# Recognition of a DUF2218 domain by a helical minibinder

The surface covered by the binder was largely basic, with lysines and arginines interspersed among aromatic and aliphatic side chains. It belonged to a DUF2218 domain-containing protein from Burkholderiales.

Target sequence: MTHHASTRIPTADASKYILKLCRHFAHKVPAAFTAQDGQVRFLQGQCVMKADAESLGVYLRAESLEGIQAMQFIIDDHLKRFVRFETLAYGWDATVPPHIQPELAALTTPESTS

Starting binder, 83 residues: MSREELREEFRRLVRLLRYQYEDEMRDIRRLLRQIREAIGSSPEEAREKIRLLRQALEDFEELLRYMVRKFREFGRKAREALQ

The two are predicted to dock like this:
Amino acid sequence: MTHHASTRIPTADASKYILKLCRHFAHKVPAAFTAQDGQVRFLQGQCVMKADAESLGVYLRAESLEGIQAMQFIIDDHLKRFVRFETLAYGWDATVPPHIQPELAALTTPESTS
Amino acid sequence: MSREELREEFRRLVRLLRYQYEDEMRDIRRLLRQIREAIGSSPEEAREKIRLLRQALEDFEELLRYMVRKFREFGRKAREALQ
């Protein structure tokens, strides 16, 4: 059964955090990213990140609740590490916006990049 | 891959890595300033900022390892394309 989670984190530094998170994860898992968009294939499931001037969006998909919870922990833990000059206030919702769902679903299959 | 495509990939790689390097250096310089200011007035704040500096230096080291990996990957592509 597919499970989802999402958060919208108010911050002016969303691009900074996408880059810090994604380059860190790229050591162990497939990740493709720019300063505005991130796609990470965790062992536990799939993650999409989106940055705009006012927020960082993080969107998760997994085939188990345990997978969602693992990725939520990973994101929460690494934000604590990388966020140094502000305090972030956010919480997780159990849904993902419909326009993001296809992008998450596309990450369920392995993809070789040229 | 054409030599022109390789040149464009190199430029994109350098631009993204430079942005990240400059961002980490800004964090480190800011923390160094904050420590300098806190030593004279707030030992507790100074200790916290020193802890944050250690984390920032660890993140910088990780960025350097990432950069080395990306340039090694580029080097392999370049060897194949320039063959």
């Amino acid at each position: 059964m597919t499970h989802h989670a999402s958060t919208r984190i108010p911050t002016a530094d969303a691009s900074k955090y996408i880059l810090k998170l994604c380059r860190h994860f790229a050591h162990k898992v497939p990740a493709a990213f720019t300063a505005q968009d991130g796609q990470v294939r965790f062992l536990q499931g799939q993650c999409v990140m989106k940055a705009d001037a006012e927020s960082l969006g993080v969107y998760l998909r997994a085939e188990s609740l345990e997978g969602i919870q693992a990725m939520q922990f990973i994101i929460d833990d690494h934000l604590k590490r990388f966020v140094r000059f502000e305090t972030l206030a956010y919480g997780w919702d159990a849904t993902v916006p419909p326009h993001i769902q296809p992008e998450l679903a596309a990450l369920t299959t392995p993809e070789s990049t040229s | 891959m054409s030599r022109e495509e390789l040149r464009e990939e190199f430029r994109r790689l350098v631009r993204l890595l430079r942005y990240q390097y400059e961002d980490e250096m800004r964090d480190i310089r800011r923390l160094l300033r904050q420590i300098r200011e806190a030593i004279g007035s707030s030992p507790e704040e100074a200790r916290e900022k020193i802890r944050l500096l250690r984390q920032a230096l660890e993140d910088f080291e990780e960025l350097l390892r990432y950069m080395v990996r990306k340039f090694r990957e580029f080097g392999r592509k370049a060897r194949e394309a320039l063959q």

Target helices supplied K16, L19, K20, R23, H24, R81 and F82, a strand supplied F33, and loops supplied R84 and F85. The binder met them with two helices, whose contacts ran from Y19 to L31 and from A56 to Y66. All structures and binding changes described here were computed, not observed.

## E62->Y

Binder E62 formed a salt bridge with target R81 and lay against H24, to which it was hydrogen-bonded. For the tyrosine mutant, predicted binding deteriorated. The ring rested on target H24 and H27, but this apparently did not repay the lost polar bonds.

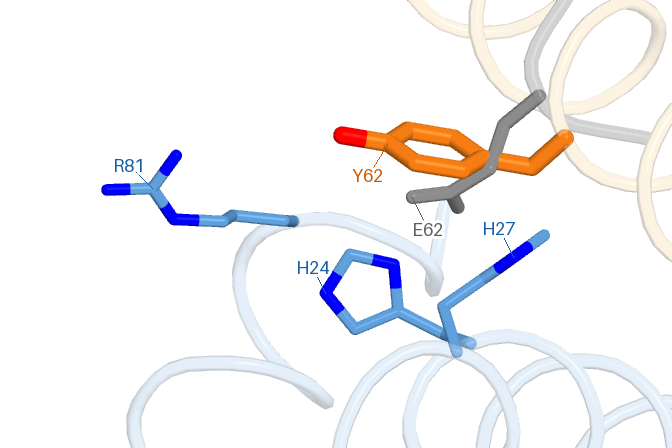
E62->Y near target H24, H27 and R81, with the old side chain gray, the new one orange and target residues blue. Dashes in these pictures mark polar contacts in a single prediction; a bond that most other predictions lack is treated as absent in the text.

## Y19->F and Y66->R

Binder Y19 leaned on target L19, and binder Y66 on target R23 and F33. Predicted binding after these replacements was far worse than that of the running best. No reliable complex emerged. An arginine facing target R23 may have been repelled, although the two replacements could not be separated.

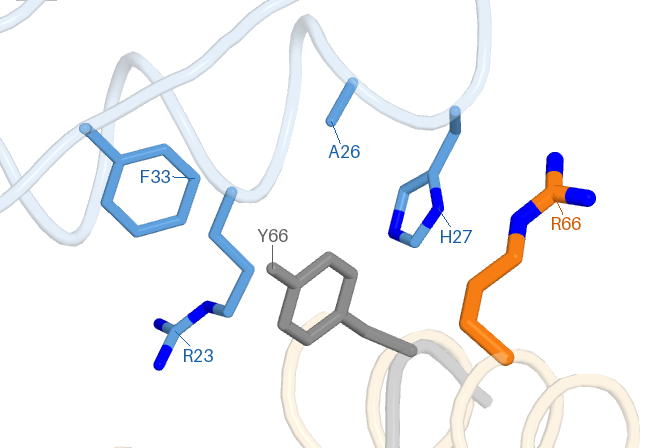
Y66->R with target R23, A26, H27 and F33.

## A56->D and D59->L

Binder A56 touched target R84, while D59 paired with R81 and R84 and contacted F82. Under these replacements, computed affinity fell steeply. The binder's placement became uncertain. Possibly an aspartate at 56 could not stand in for the one removed from 59.

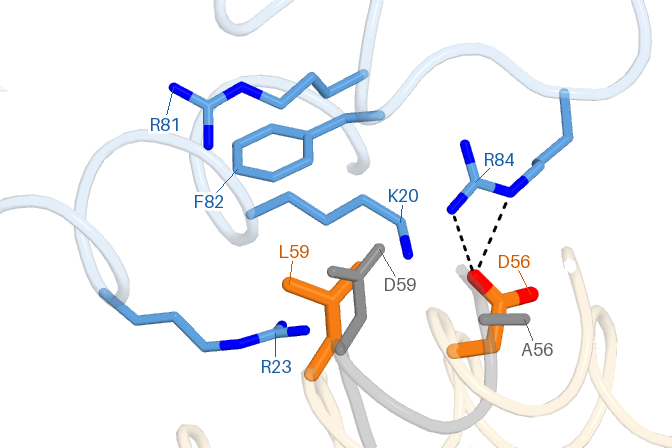
D59->L and A56->D with target K20, R23, R81, F82 and R84.

## D27->W and L31->Y

Binder D27 formed salt bridges with target K16, K20 and R84, and both it and L31 touched F85. For this mutant, predicted binding deteriorated sharply. There was no dependable binding geometry, plausibly because the larger rings crowded the site while the basic cluster lost an acidic partner.

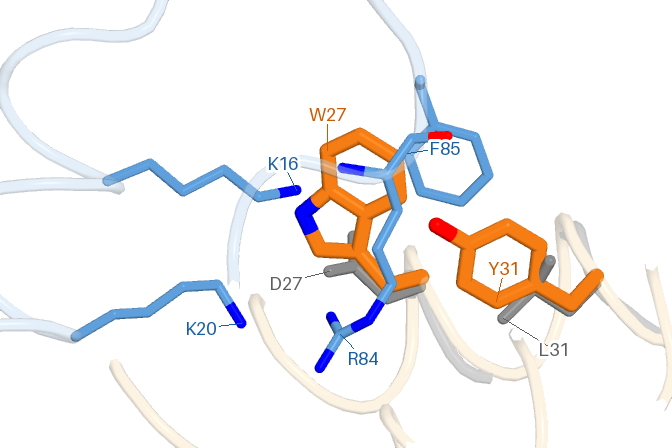
D27->W and L31->Y laid onto the earlier design's pose, with target K16, K20, R84 and F85.

## R30->Y and Q34->S

Binder R30 lay against target F85, which Q34 only grazed. Modelled binding after these replacements was worse than that of the running best. Y30 still met F85, and S34 had no lasting partner. Elsewhere, binder D59 gained a salt bridge to target K20, but the D23 link to target K16 and the D27 link to K20 disappeared, perhaps reflecting a less favorable seating.

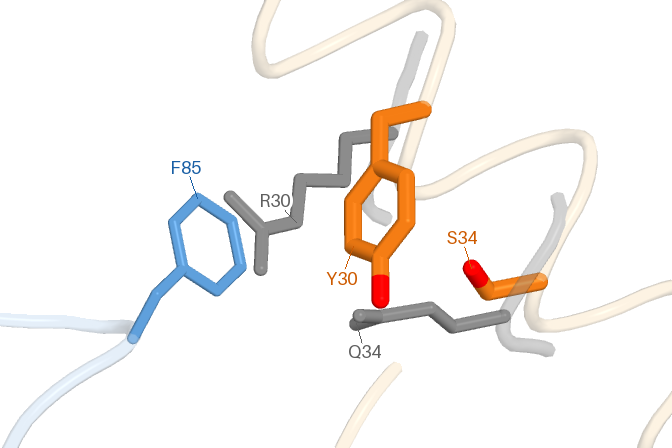
R30->Y and Q34->S beside target F85.

## Y19->L and V68->P

Binder Y19 rested on target L19, whereas V68 in the second helix had no stable target contact. Under these replacements, predicted affinity rose greatly, and the mutant became the running best.

The new leucine merely brushed target A35, and P68 stayed off the interface. Binder L16 now reached target T34, Q55 formed a backbone hydrogen bond with R84, and D59 paired with K20. Binder D23 and D27 lost their salt bridges to target K16 and R84, respectively. A smaller side chain at 19, or a proline-induced bend, may have reseated the helices, but neither replacement could be credited alone.

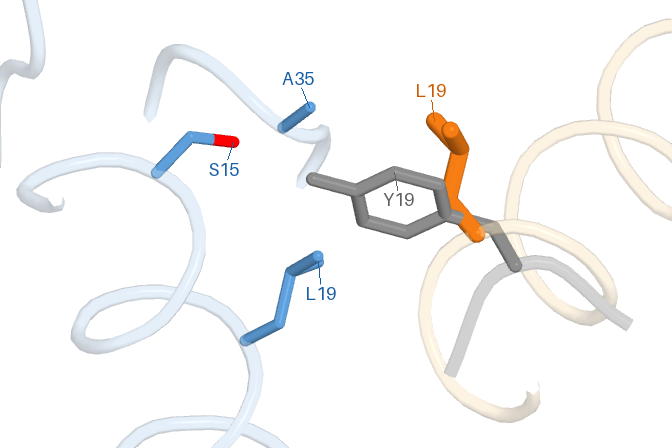
Y19->L with target S15, L19 and A35.

## D23->V

Binder D23 now lay against target K16 without a salt bridge. For the valine mutant, predicted binding improved, and it became the running best. V23 kept the K16 contact, binder L19 settled against target L19 in place of binder L16, and binder L52 reached target R84. Valine probably suited the lysine's hydrocarbon stem better than an unpaired carboxylate did.

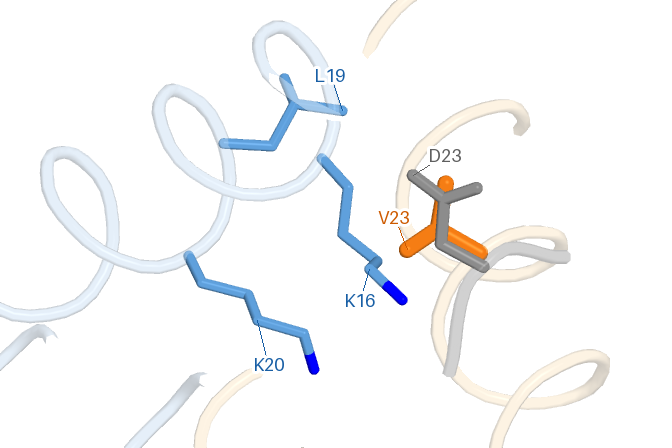
D23->V with target K16, L19 and K20.

## Q55->E

Binder Q55 made a backbone hydrogen bond with target R84. Computed binding after the replacement was on par with that of the running best, which was retained. E55 preserved the bond and added a salt bridge to R84. That arginine already paired with binder D59, so another acid may have offered little.

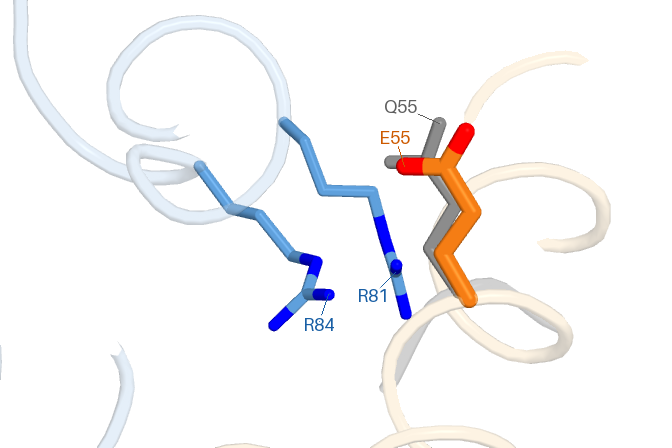
Q55->E with target R81 and R84.

## L52->I and D59->Y

Binder L52 touched target R84, and D59 bridged K20 and R84 while contacting F82. Under these replacements, modelled affinity dropped markedly. I52 still met R84 and Y59 still met F82, but the salt bridges and the backbone bond from binder Q55 were gone. Loss of the acid was the likelier cause, consistent with the earlier mutant containing D59->L.

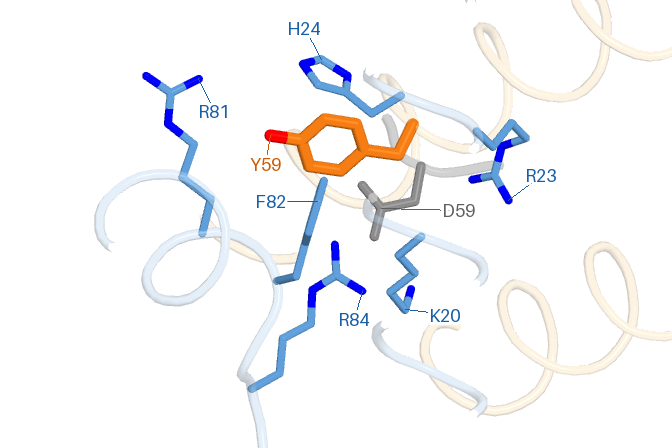
D59->Y with target K20, R23, H24, R81, F82 and R84.

## L16->F

Binder L16 sat against target F33 and T34. For the phenylalanine mutant, predicted binding was essentially unchanged, so leucine stayed. The ring additionally reached target L19, and binder E62 switched its salt bridge from target R23 to R81. Either hydrophobic side chain seemed adequate for this patch.

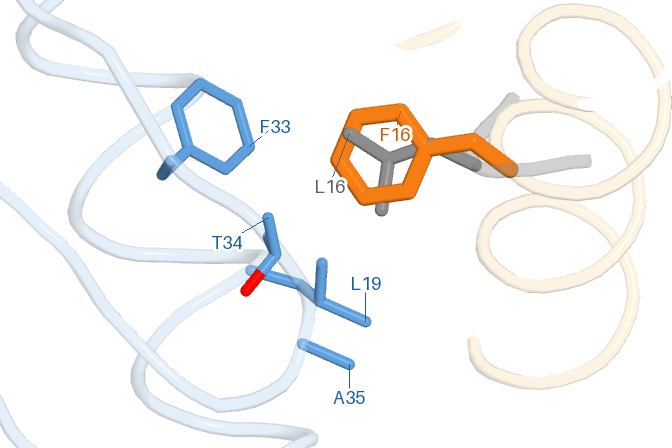
L16->F with target L19, F33, T34 and A35.

## L19->M

Binder L19 contacted target L19. Expected binding after the replacement matched that of the running best, which stood. Methionine lay against target A35 instead, and binder L52 left target R84. The flexible chain apparently found an equivalent resting place.

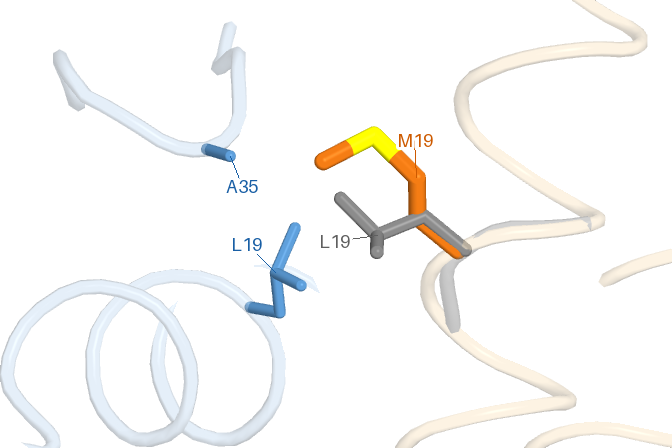
L19->M with target L19 and A35.

## Q20->D and K77->M

Binder Q20 touched target L19 and hydrogen-bonded to R23, while K77 had no persistent partner. Under these replacements, predicted affinity declined. D20 formed a salt bridge with R23 but no longer reached target L19, and M77 remained uninvolved. The lost nonpolar contact may have outweighed the new charge pair, though an indirect effect of M77 was not excluded.

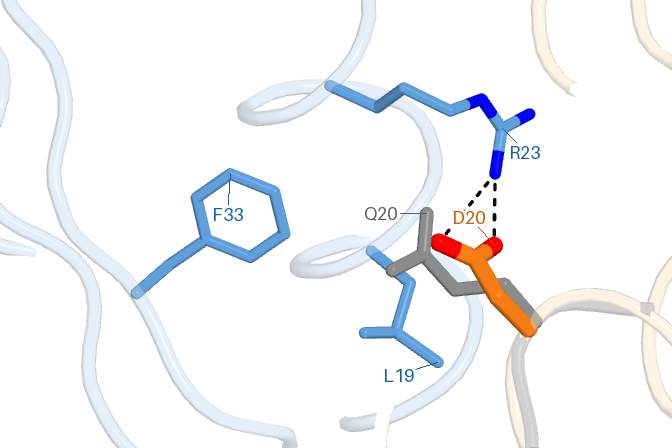
Q20->D with target L19, R23 and F33.

## E24->W

Binder E24 formed salt bridges with target K20 and R23. For the tryptophan mutant, computed binding deteriorated severely. W24 found no steady partner, binder D59 left target F82, and binder R26 paired with target D13 but also approached the like-charged K16. Removing the acid probably unsettled the wider interface.

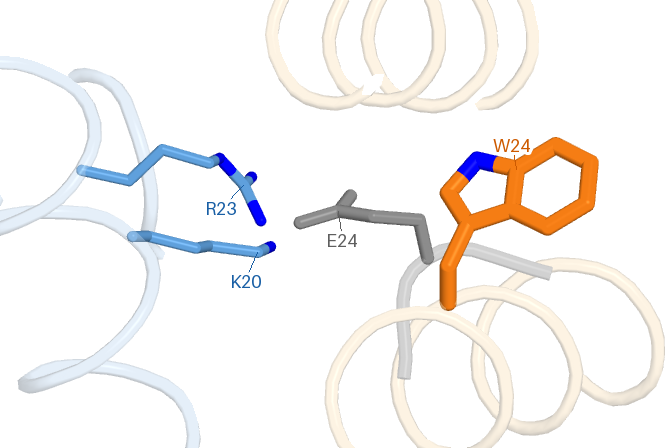
E24->W with target K20 and R23.

## L19->A

Binder L19 was still resting on target L19. Predicted binding after its replacement by alanine was level with that of the running best, and leucine was kept. Alanine scarcely reached the target leucine, while binder D59 gained a backbone hydrogen bond with target R23. Together with the methionine mutant, this suggested that contact from position 19 contributed little.

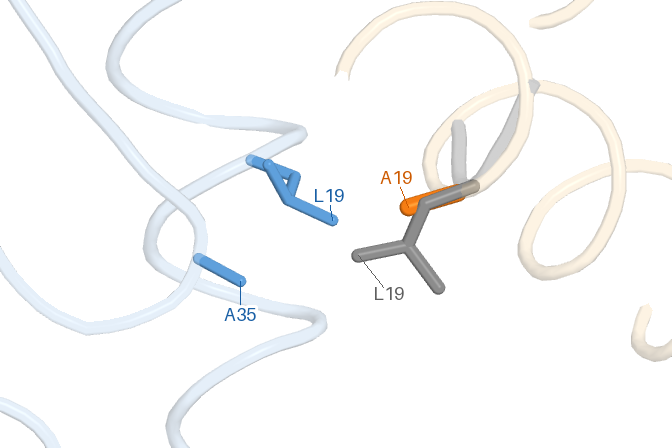
L19->A with target L19 and A35.

## Q20->Y and L63->D

Binder Q20 engaged target L19 and R23, and L63 also lay against R23. Under these replacements, modelled affinity fell drastically. No trustworthy arrangement was found. Crowding by tyrosine or burial of aspartate against the arginine's stem could each have been responsible.

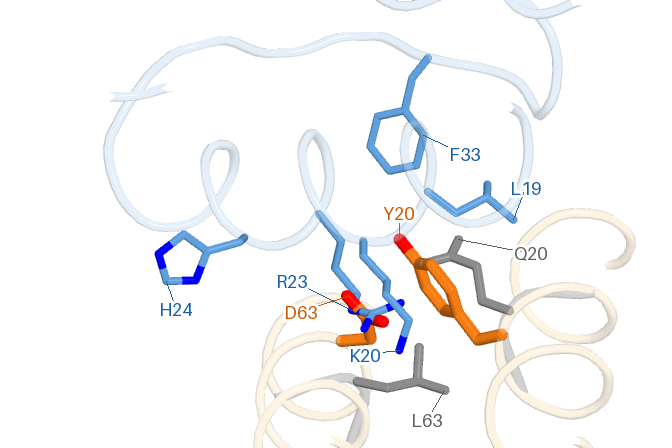
Q20->Y and L63->D laid onto the earlier design's pose, with target L19, K20, R23, H24 and F33.

## L16->E and A56->L

Binder L16 covered target F33 and T34, and A56 only skimmed R84. For this mutant, predicted binding deteriorated greatly. E16 retained just a glancing contact with T34, L56 pressed against R84 and F85, and binder E62 lost its salt bridge to target R23. A charge probably suited the F33 patch poorly, but the added bulk at 56 may also have interfered.

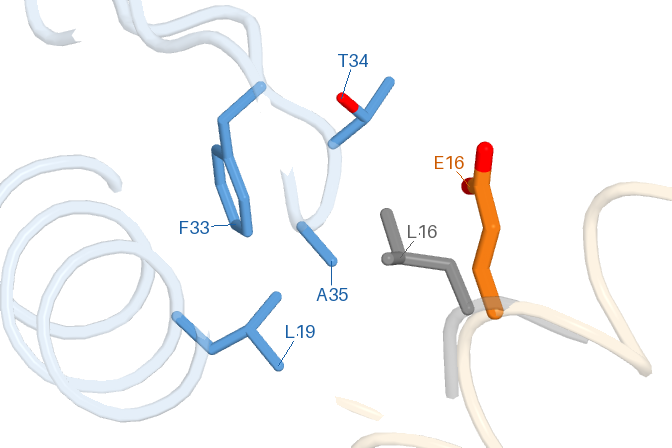
L16->E with target L19, F33, T34 and A35.

## E24->Q and R30->L

Binder E24 paired with target K20 and R23, and R30 touched F85. Computed binding after these replacements was far worse than that of the running best. L30 still met F85, but Q24 offered only a hydrogen bond to K20. Binder D59 lost its salt bridge to K20, and Q55 its backbone bond to target R84. As with E24->W, the missing charge was a likely cause, although R30->L may have contributed.

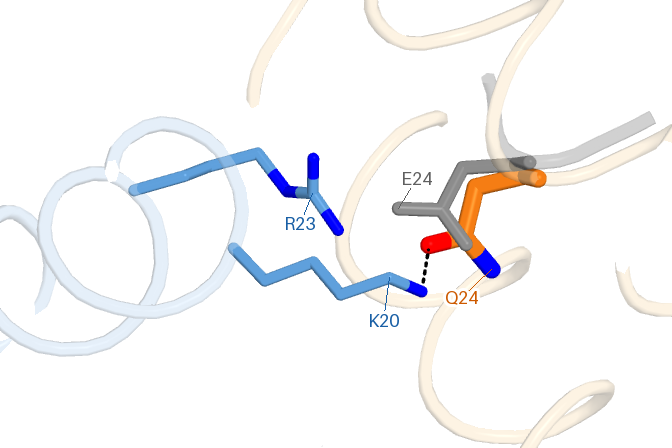
E24->Q with target K20 and R23.

## What the target asked of a binder

The best design carried Y19->L, V68->P and D23->V. It was predicted to bind far better than the start, with a confidently modelled interface.

Final binder: MSREELREEFRRLVRLLRLQYEVEMRDIRRLLRQIREAIGSSPEEAREKIRLLRQALEDFEELLRYMPRKFREFGRKAREALQ

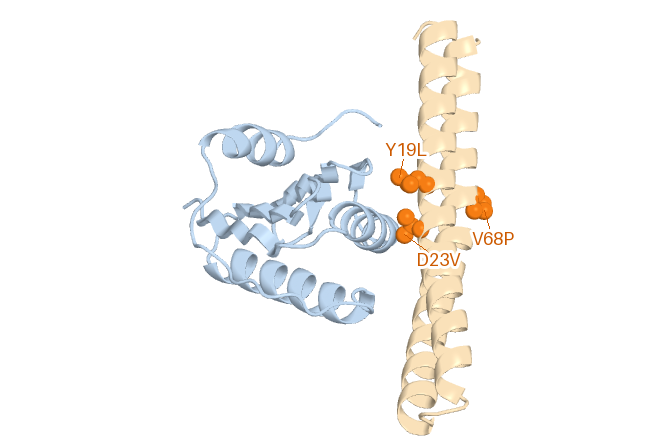
The whole final complex, with the target pale blue, the binder pale orange and side chains that differ from the start as orange spheres.

The predictions favored well-placed acids opposite the target's basic residues. Binder E24 paired with K20 and R23, D27 with K16 and K20, D59 with K20 and R84, and E62 with R23 while hydrogen-bonding to H24. Every mutant lacking one of these acids fared worse, although only E24 and E62 were replaced singly.

Around them, the predictions favored nonpolar contact: leucine or phenylalanine at binder position 16 against target F33 and T34, and valine at 23 against K16. The best design also kept binder L63 and Y66 against target R23, R30 and L31 against F85, and Q20 between target L19 and R23. Binder position 19 accepted leucine, methionine or alanine alike.

The changes to avoid were aromatic or neutral substitutes for the bridging acids and, on the weaker evidence of paired replacements, charges at binder positions 16, 63 and 66. An additional salt bridge did not by itself raise predicted affinity.